The target was a wall-associated kinase 3-like protein from Zymobacter palmae, possibly a single domain of it: MQDIHRFEATSVSCFSENGVDIIGLSDDDQEPEHFVVLMQMREDGIPGEQSIEMQTEATGRPVTEGFTAVRLARHHMEVALTEKWQELLGYGTIEVTLPERHEHQLLAQYLHLCLDNTAIELTIDN

The starting design was a 94-residue minibinder: SEEVEKEFLEELRELVEEARELLEEEEVDEEDAKKWKKKYEEFLKDAKENLDKKSKLARAIARINAIARVIGNKPPLALMRLVATNFEEFVKEN

In silico complex, binder last:
Amino acid sequence: MQDIHRFEATSVSCFSENGVDIIGLSDDDQEPEHFVVLMQMREDGIPGEQSIEMQTEATGRPVTEGFTAVRLARHHMEVALTEKWQELLGYGTIEVTLPERHEHQLLAQYLHLCLDNTAIELTIDN
Amino acid sequence: SEEVEKEFLEELRELVEEARELLEEEEVDEEDAKKWKKKYEEFLKDAKENLDKKSKLARAIARINAIARVIGNKPPLALMRLVATNFEEFVKEN
């Protein structure tokens, strides 16, 4: 049975800059104790050149091959870690409770933007 | 151009080295951290205005700044730690 790292997000951010698409969930907008950042670097005009990275408070910096799946539900988001990162961190899933009010449709849109056409499995509950 | 990118990379390397040296002190002077943050912000402004947005460096900067926006490391010391940690490998590779 895998251990689960759970926290409640009070900040949900989705934005793009210079070809980088970012999804950020954190428990504080100033000095979070827990957070998950998922990001994709797009290479304009070069299909397949992707760098999907994750950073959490536990990884210390952005890492590749950090996660294998994301599930978005109405009130939480789950990130399934790779076997490597599960072994290093001691848990296999990060479960983030979403704030009651957040840009849910934008979050879903950014998950598609970041993860479509990748090996990462994306499930969005209706 | 490539020469402009190399000039900004050298400036970034100096900023990262300065941050690392300050962080090795037993107690970081708040004024030193504020001065460093101002230098970094001036670097960001200059890079945004002069660096090719598709360059390897511009994308690395965008990635790190996006992370900073998410985790809210606005205090000068926290920003110094973030930048030093997240650019360390990049500046070594280049």

The site was a set of target strands bearing the nonpolar Phe15, Ile22, Phe35, Val37 and Met39, with Glu17, Asn18 and Glu53 among its polar residues. The binder lay against it mainly through helix 3. All structures and binding outcomes here were computed, and none came from an experiment.

Ile71→Ser, in binder helix 3, was predicted to favor binding. Isoleucine had touched target Pro32 and Phe35, whereas serine kept only Phe35. Binder Val70 lost target Phe15, but binder Ala58 gained contact and a backbone hydrogen bond with target Asn18, and binder Arg59 reached target Val20. A small polar residue may have let the helix settle better at its other end. This variant became the current lead.

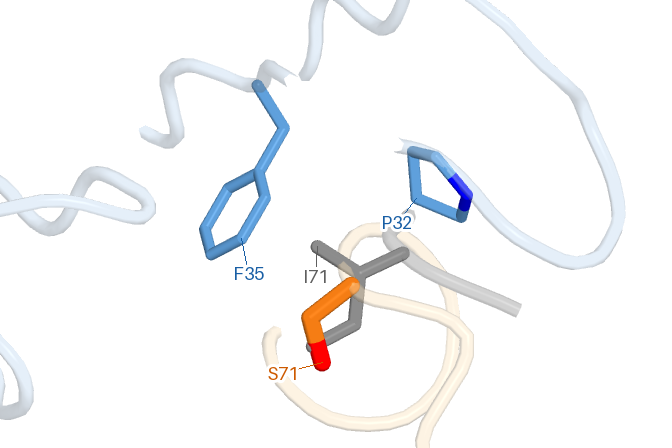
Ile71→Ser beside target Pro32 and Phe35, with the old side chain gray, the new one orange and target residues blue. Here and below, any dashes link polar atoms that lie close in one sampled model; some don't hold up in repeat predictions, and the text doesn't count them.

Were the binder to take on Arg59→Asn, the predicted result would be a large loss of binding. This helix 3 arginine had lain against target Val20 and Asp44; with asparagine, the complex could not be modelled reliably. The short, neutral amide probably lacked the reach and charge suited to the nearby acidic loop.

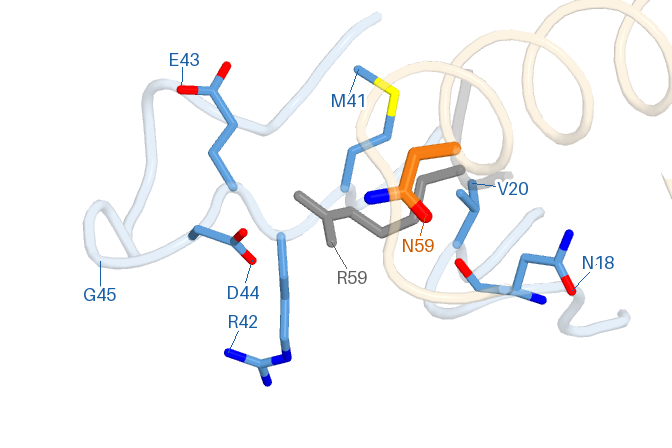
Arg59→Asn with target Val20, Asp44 and neighboring residues.

After Lys53→Tyr, the computed affinity was much lower. The binder's loop lysine had only grazed target Asn18. Tyrosine rested against it, but binder Ala58 lost its hydrogen bond and contact there, and binder Arg59 left target Val20. The large ring seemed to gain its contact at its neighbors' expense.

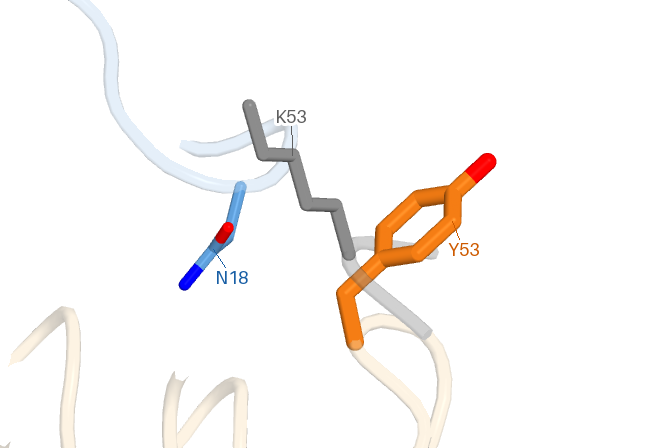
Lys53→Tyr beside target Asn18.

In the Ile67→Trp variant, the binder's predicted hold was far weaker. Isoleucine, in the middle of helix 3, had fitted against target Met39, Gln55 and Pro62. Tryptophan gave no trustworthy binding arrangement, suggesting that the indole was too large for this space.

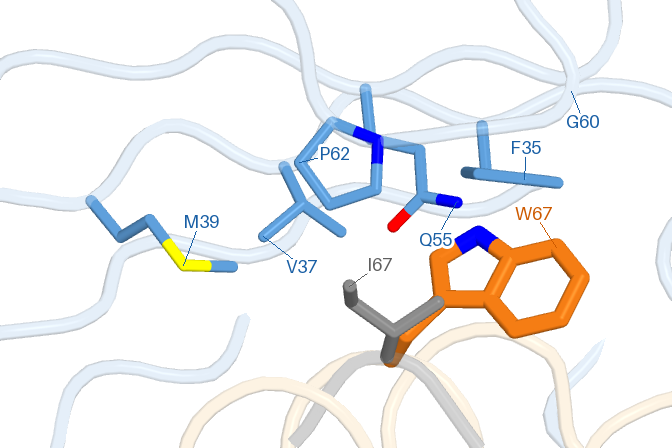
Ile67→Trp among target Val37, Met39, Gln55 and Pro62.

Ala62→Tyr, placed in the current lead, appeared strongly unfavorable to modelled binding. The helix 3 alanine had nestled among target Glu17, Asn18 and Val20; tyrosine kept only Asn18, and the binder shifted. New contacts formed, including a salt bridge from binder Arg69 to target Glu17, but binder Ala58 lost target Asn18 and binder Arg59 lost target Val20. The ring probably pushed the helix out of a close fit.

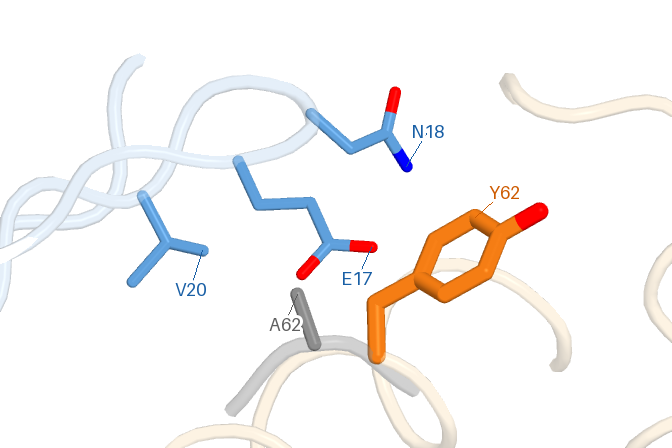
Ala62→Tyr against target Glu17, Asn18 and Val20.

Gly72→Asp, in the loop after helix 3, was predicted to disfavor binding strongly. Glycine had skimmed target Gln30 and Pro32, and aspartate made fuller contact with Pro32. That did not explain the loss, though the turn may have needed backbone angles that glycine adopts most easily.

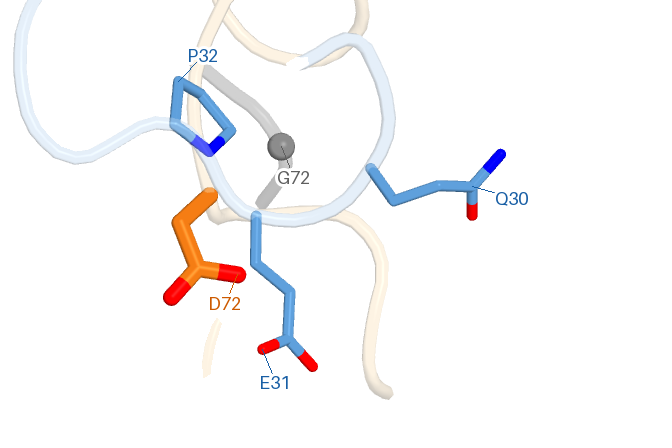
Gly72→Asp near target Gln30, Glu31 and Pro32.

With Ser71→Ala, the expected result was a loss of binding. Both residues touched target Phe35. The binder gained contacts with target Gln30 and Glu31 and a hydrogen bond from its Arg59 to the backbone of target Asn18. However, binder Ala58 lost contact with that asparagine, and binder Arg59 and Ala62 left target Val20. Small size alone was apparently insufficient, and the hydroxyl may have helped position the helix end.

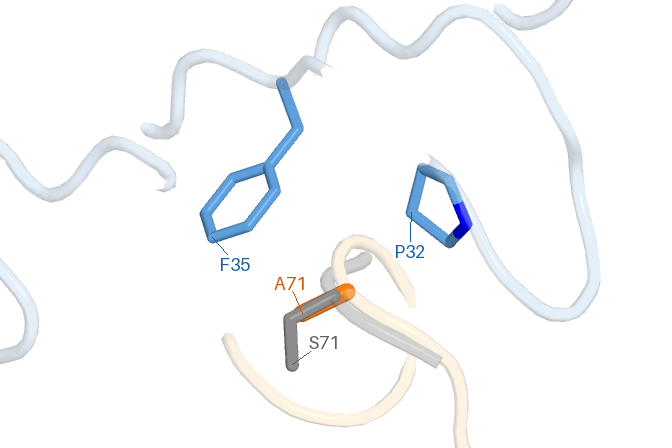
Ser71→Ala beside target Pro32 and Phe35.

After Arg63→His, the predicted affinity fell sharply. The helix 3 arginine had stretched along target Met39, Met41 and Pro62 and formed a salt bridge with target Glu53. Histidine lost Met41 and offered Glu53 only a hydrogen bond. Binder Ala62 also lost target Asn18, and binder Ile67 lost target Met39. A new salt bridge from binder Glu89 to target Arg61 did not compensate. Both length and positive charge seemed to matter at binder position 63.

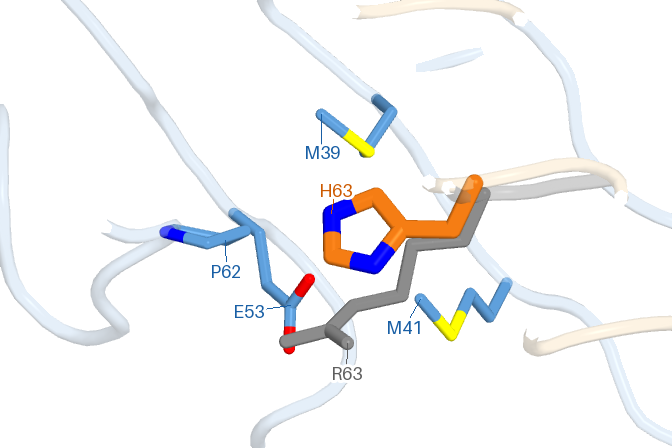
Arg63→His with target Met39, Met41, Glu53 and Pro62.

In the Asn73→Lys variant, the computed hold on the target was stronger. Neither residue at this binder loop position made a lasting target contact, so the contacts left the gain unexplained. Long-range attraction to the acidic target was one possibility. The substitution joined Ser71 in the current lead.

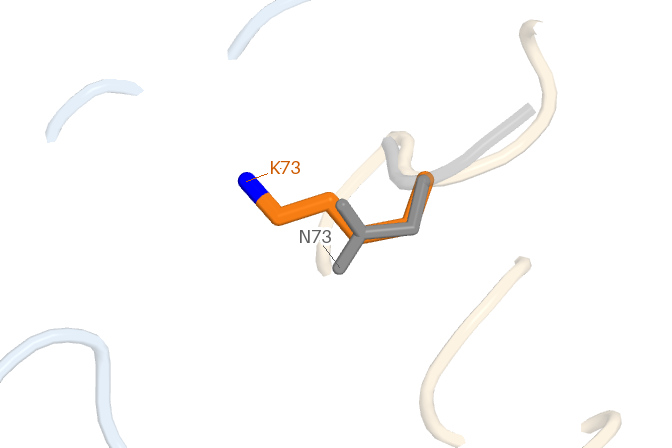
Asn73→Lys, with no target residue near enough to be drawn.

Ala62→Val seemed unfavorable to predicted binding. Valine kept alanine's contacts with target Glu17, Asn18 and Val20, but the backbone hydrogen bond from binder Ala58 to target Asn18 disappeared. As with tyrosine, added bulk probably hindered close approach.

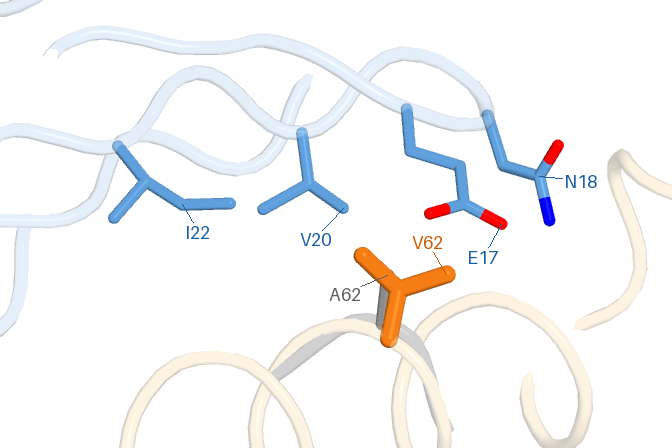
Ala62→Val among target Glu17, Asn18, Val20 and Ile22.

Ile67→Pro, within the binding helix, strongly disfavored binding in the prediction. Proline exchanged isoleucine's contacts with target Met39, Gln55 and Pro62 for target Val37. Hydrogen bonds appeared with target Asp29 and Gln55, but binder Arg59, Ala62 and Ala66 lost target Val20, Asn18 and Phe15, respectively. Lacking a backbone NH, proline probably distorted the helix as well as filling the space poorly.

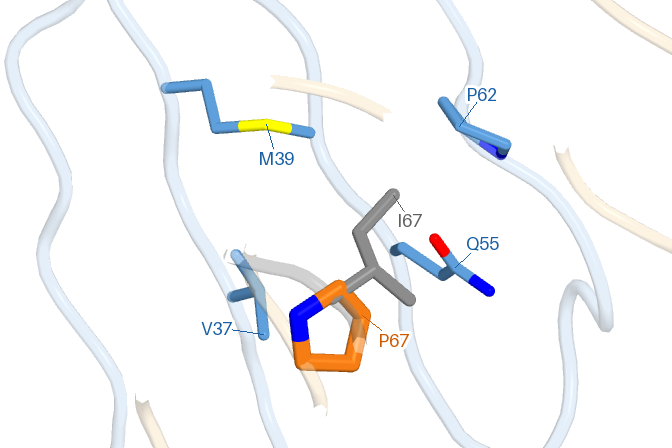
Ile67→Pro with target Val37, Met39, Gln55 and Pro62.

Were the binder to carry Arg59→Lys, essentially no change in binding would be expected. In the current lead, arginine touched target Val20 and hydrogen-bonded to the backbone of target Arg42. Lysine did both and also bonded to the backbone of target Met41. Set beside asparagine, this suggested that a long, positive side chain was what counted. Arg59 was retained.

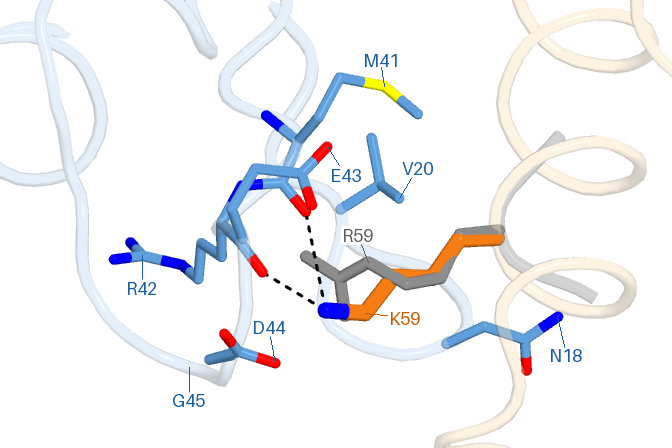
Arg59→Lys near target Val20, Met41 and Arg42.

After Gly72→Ala, the modelled affinity was much lower. Glycine had brushed target Gln30 and Pro32, and alanine brushed only Gln30. Binder Lys74 and Pro75 gained target Gln30 and Glu31, while binder Arg59 and Ala62 lost target Val20. Since a methyl group was costly, as aspartate had been, the turn likely depended on glycine itself.

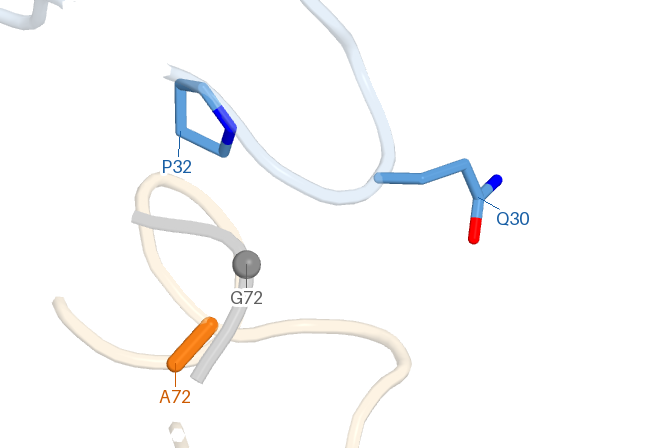
Gly72→Ala beside target Gln30 and Pro32.

In the Lys53→His variant, the predicted hold was about the same. Lysine rested against target Asn18 in the current lead, and histidine only grazed it. Neither close contact nor a full positive charge seemed essential, and the smaller ring apparently avoided tyrosine's crowding. Lys53 stayed.

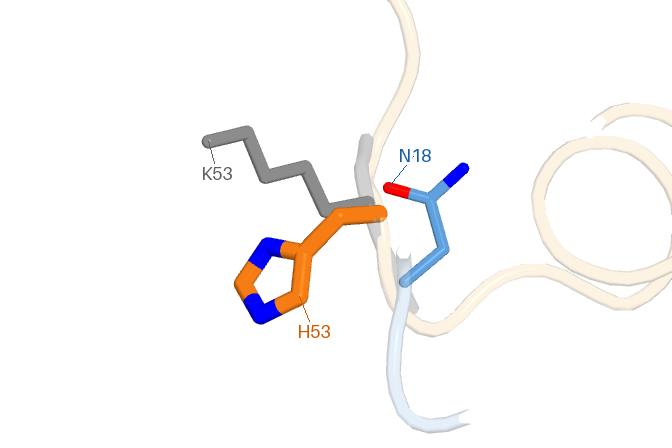
Lys53→His beside target Asn18.

Glu89→Asp, in binder helix 4, appeared unfavorable to computed binding. Glutamate had lain against target Arg61, and aspartate formed a salt bridge with it. The contacts did not account for the decline, though aspartate's weaker preference for helices may have contributed.

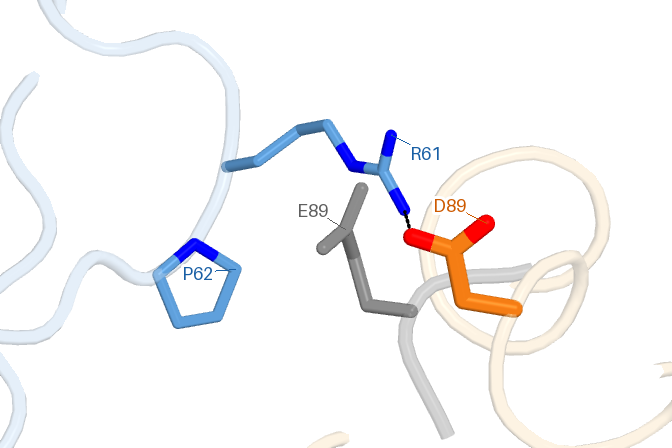
Glu89→Asp near target Arg61 and Pro62.

Lys6→Glu, in binder helix 1, was predicted to favor binding. Neither residue touched the target consistently, so any benefit was presumably indirect, perhaps through the charge balance within the binder. The substitution was carried into the current lead.

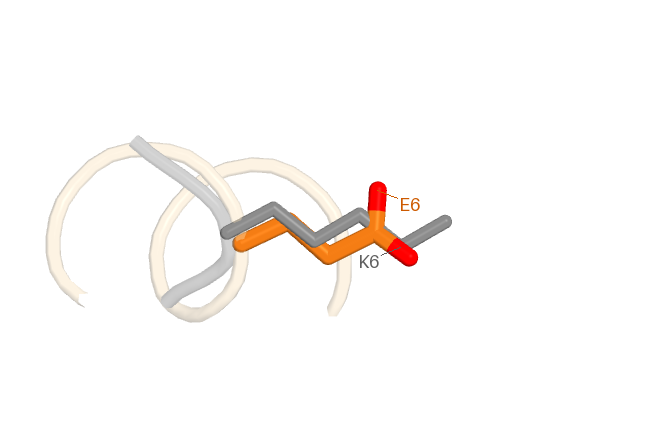
Lys6→Glu, with no target residue within drawing range.

With Ala78→Val, the predicted result was a large loss of binding. This helix 4 position had no persistent target contact before or after. Binder Arg59 gained a hydrogen bond to the backbone of target Arg42, while binder Ala62 lost target Val20. The branched side chain may have disturbed the binder's own fold. Ala78 was kept.

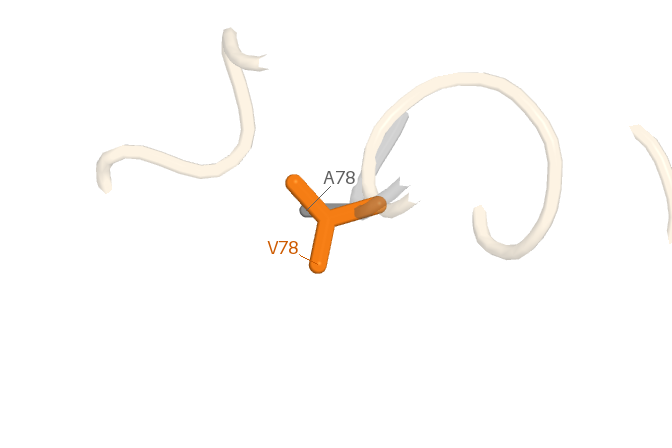
Ala78→Val, with no target residue close enough to show.

The best design overall carried Lys6→Glu/Ile71→Ser/Asn73→Lys. It had a confidently modelled interface and was predicted to bind far better than the starting design: SEEVEEEFLEELRELVEEARELLEEEEVDEEDAKKWKKKYEEFLKDAKENLDKKSKLARAIARINAIARVSGKKPPLALMRLVATNFEEFVKEN

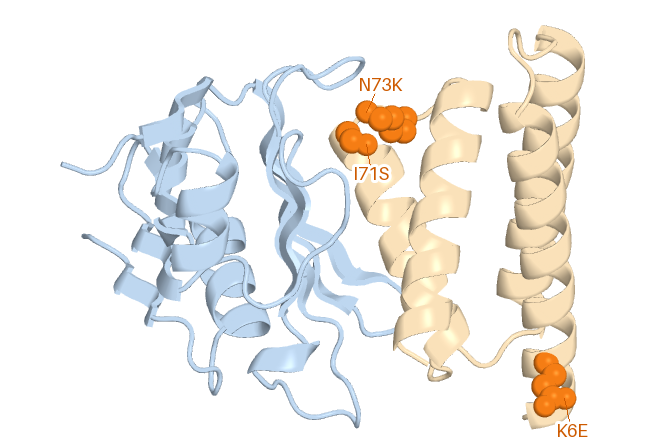
The final complex, with the target pale blue, the binder pale orange and the side chains that differ from the start as orange spheres.

The predictions favored a binder whose helix 3 lay close along the target's strands. At one end, this meant a small residue at binder position 62, against target Glu17, Asn18 and Val20, and room for the backbone of binder Ala58 to bond to target Asn18. Binder position 59 suited a long, positive side chain, either arginine or lysine. Binder position 63 suited arginine, which spanned target Met39 and Met41 and paired with target Glu53. In the middle, the medium-sized, nonpolar binder Ile67 fitted target Met39, Gln55 and Pro62. Binder Ala66, Arg69 and Val70 covered the patch around target Phe15, Ile22 and Val37, though they were never varied. At the far end, the preference was for a small, polar serine at binder position 71, beside target Phe35, followed by glycine.

Away from direct contact, the predictions favored binder Glu6, Lys73 and Ala78, for uncertain reasons. They argued against added bulk at binder positions 62 and 78, tyrosine at 53, tryptophan or proline at 67, replacing Gly72, and the shorter side chains Asn59, His63 and Asp89. New contacts alone were a poor guide, since several variants with weaker predicted binding gained some while loosening the fit around target Asn18 and Val20.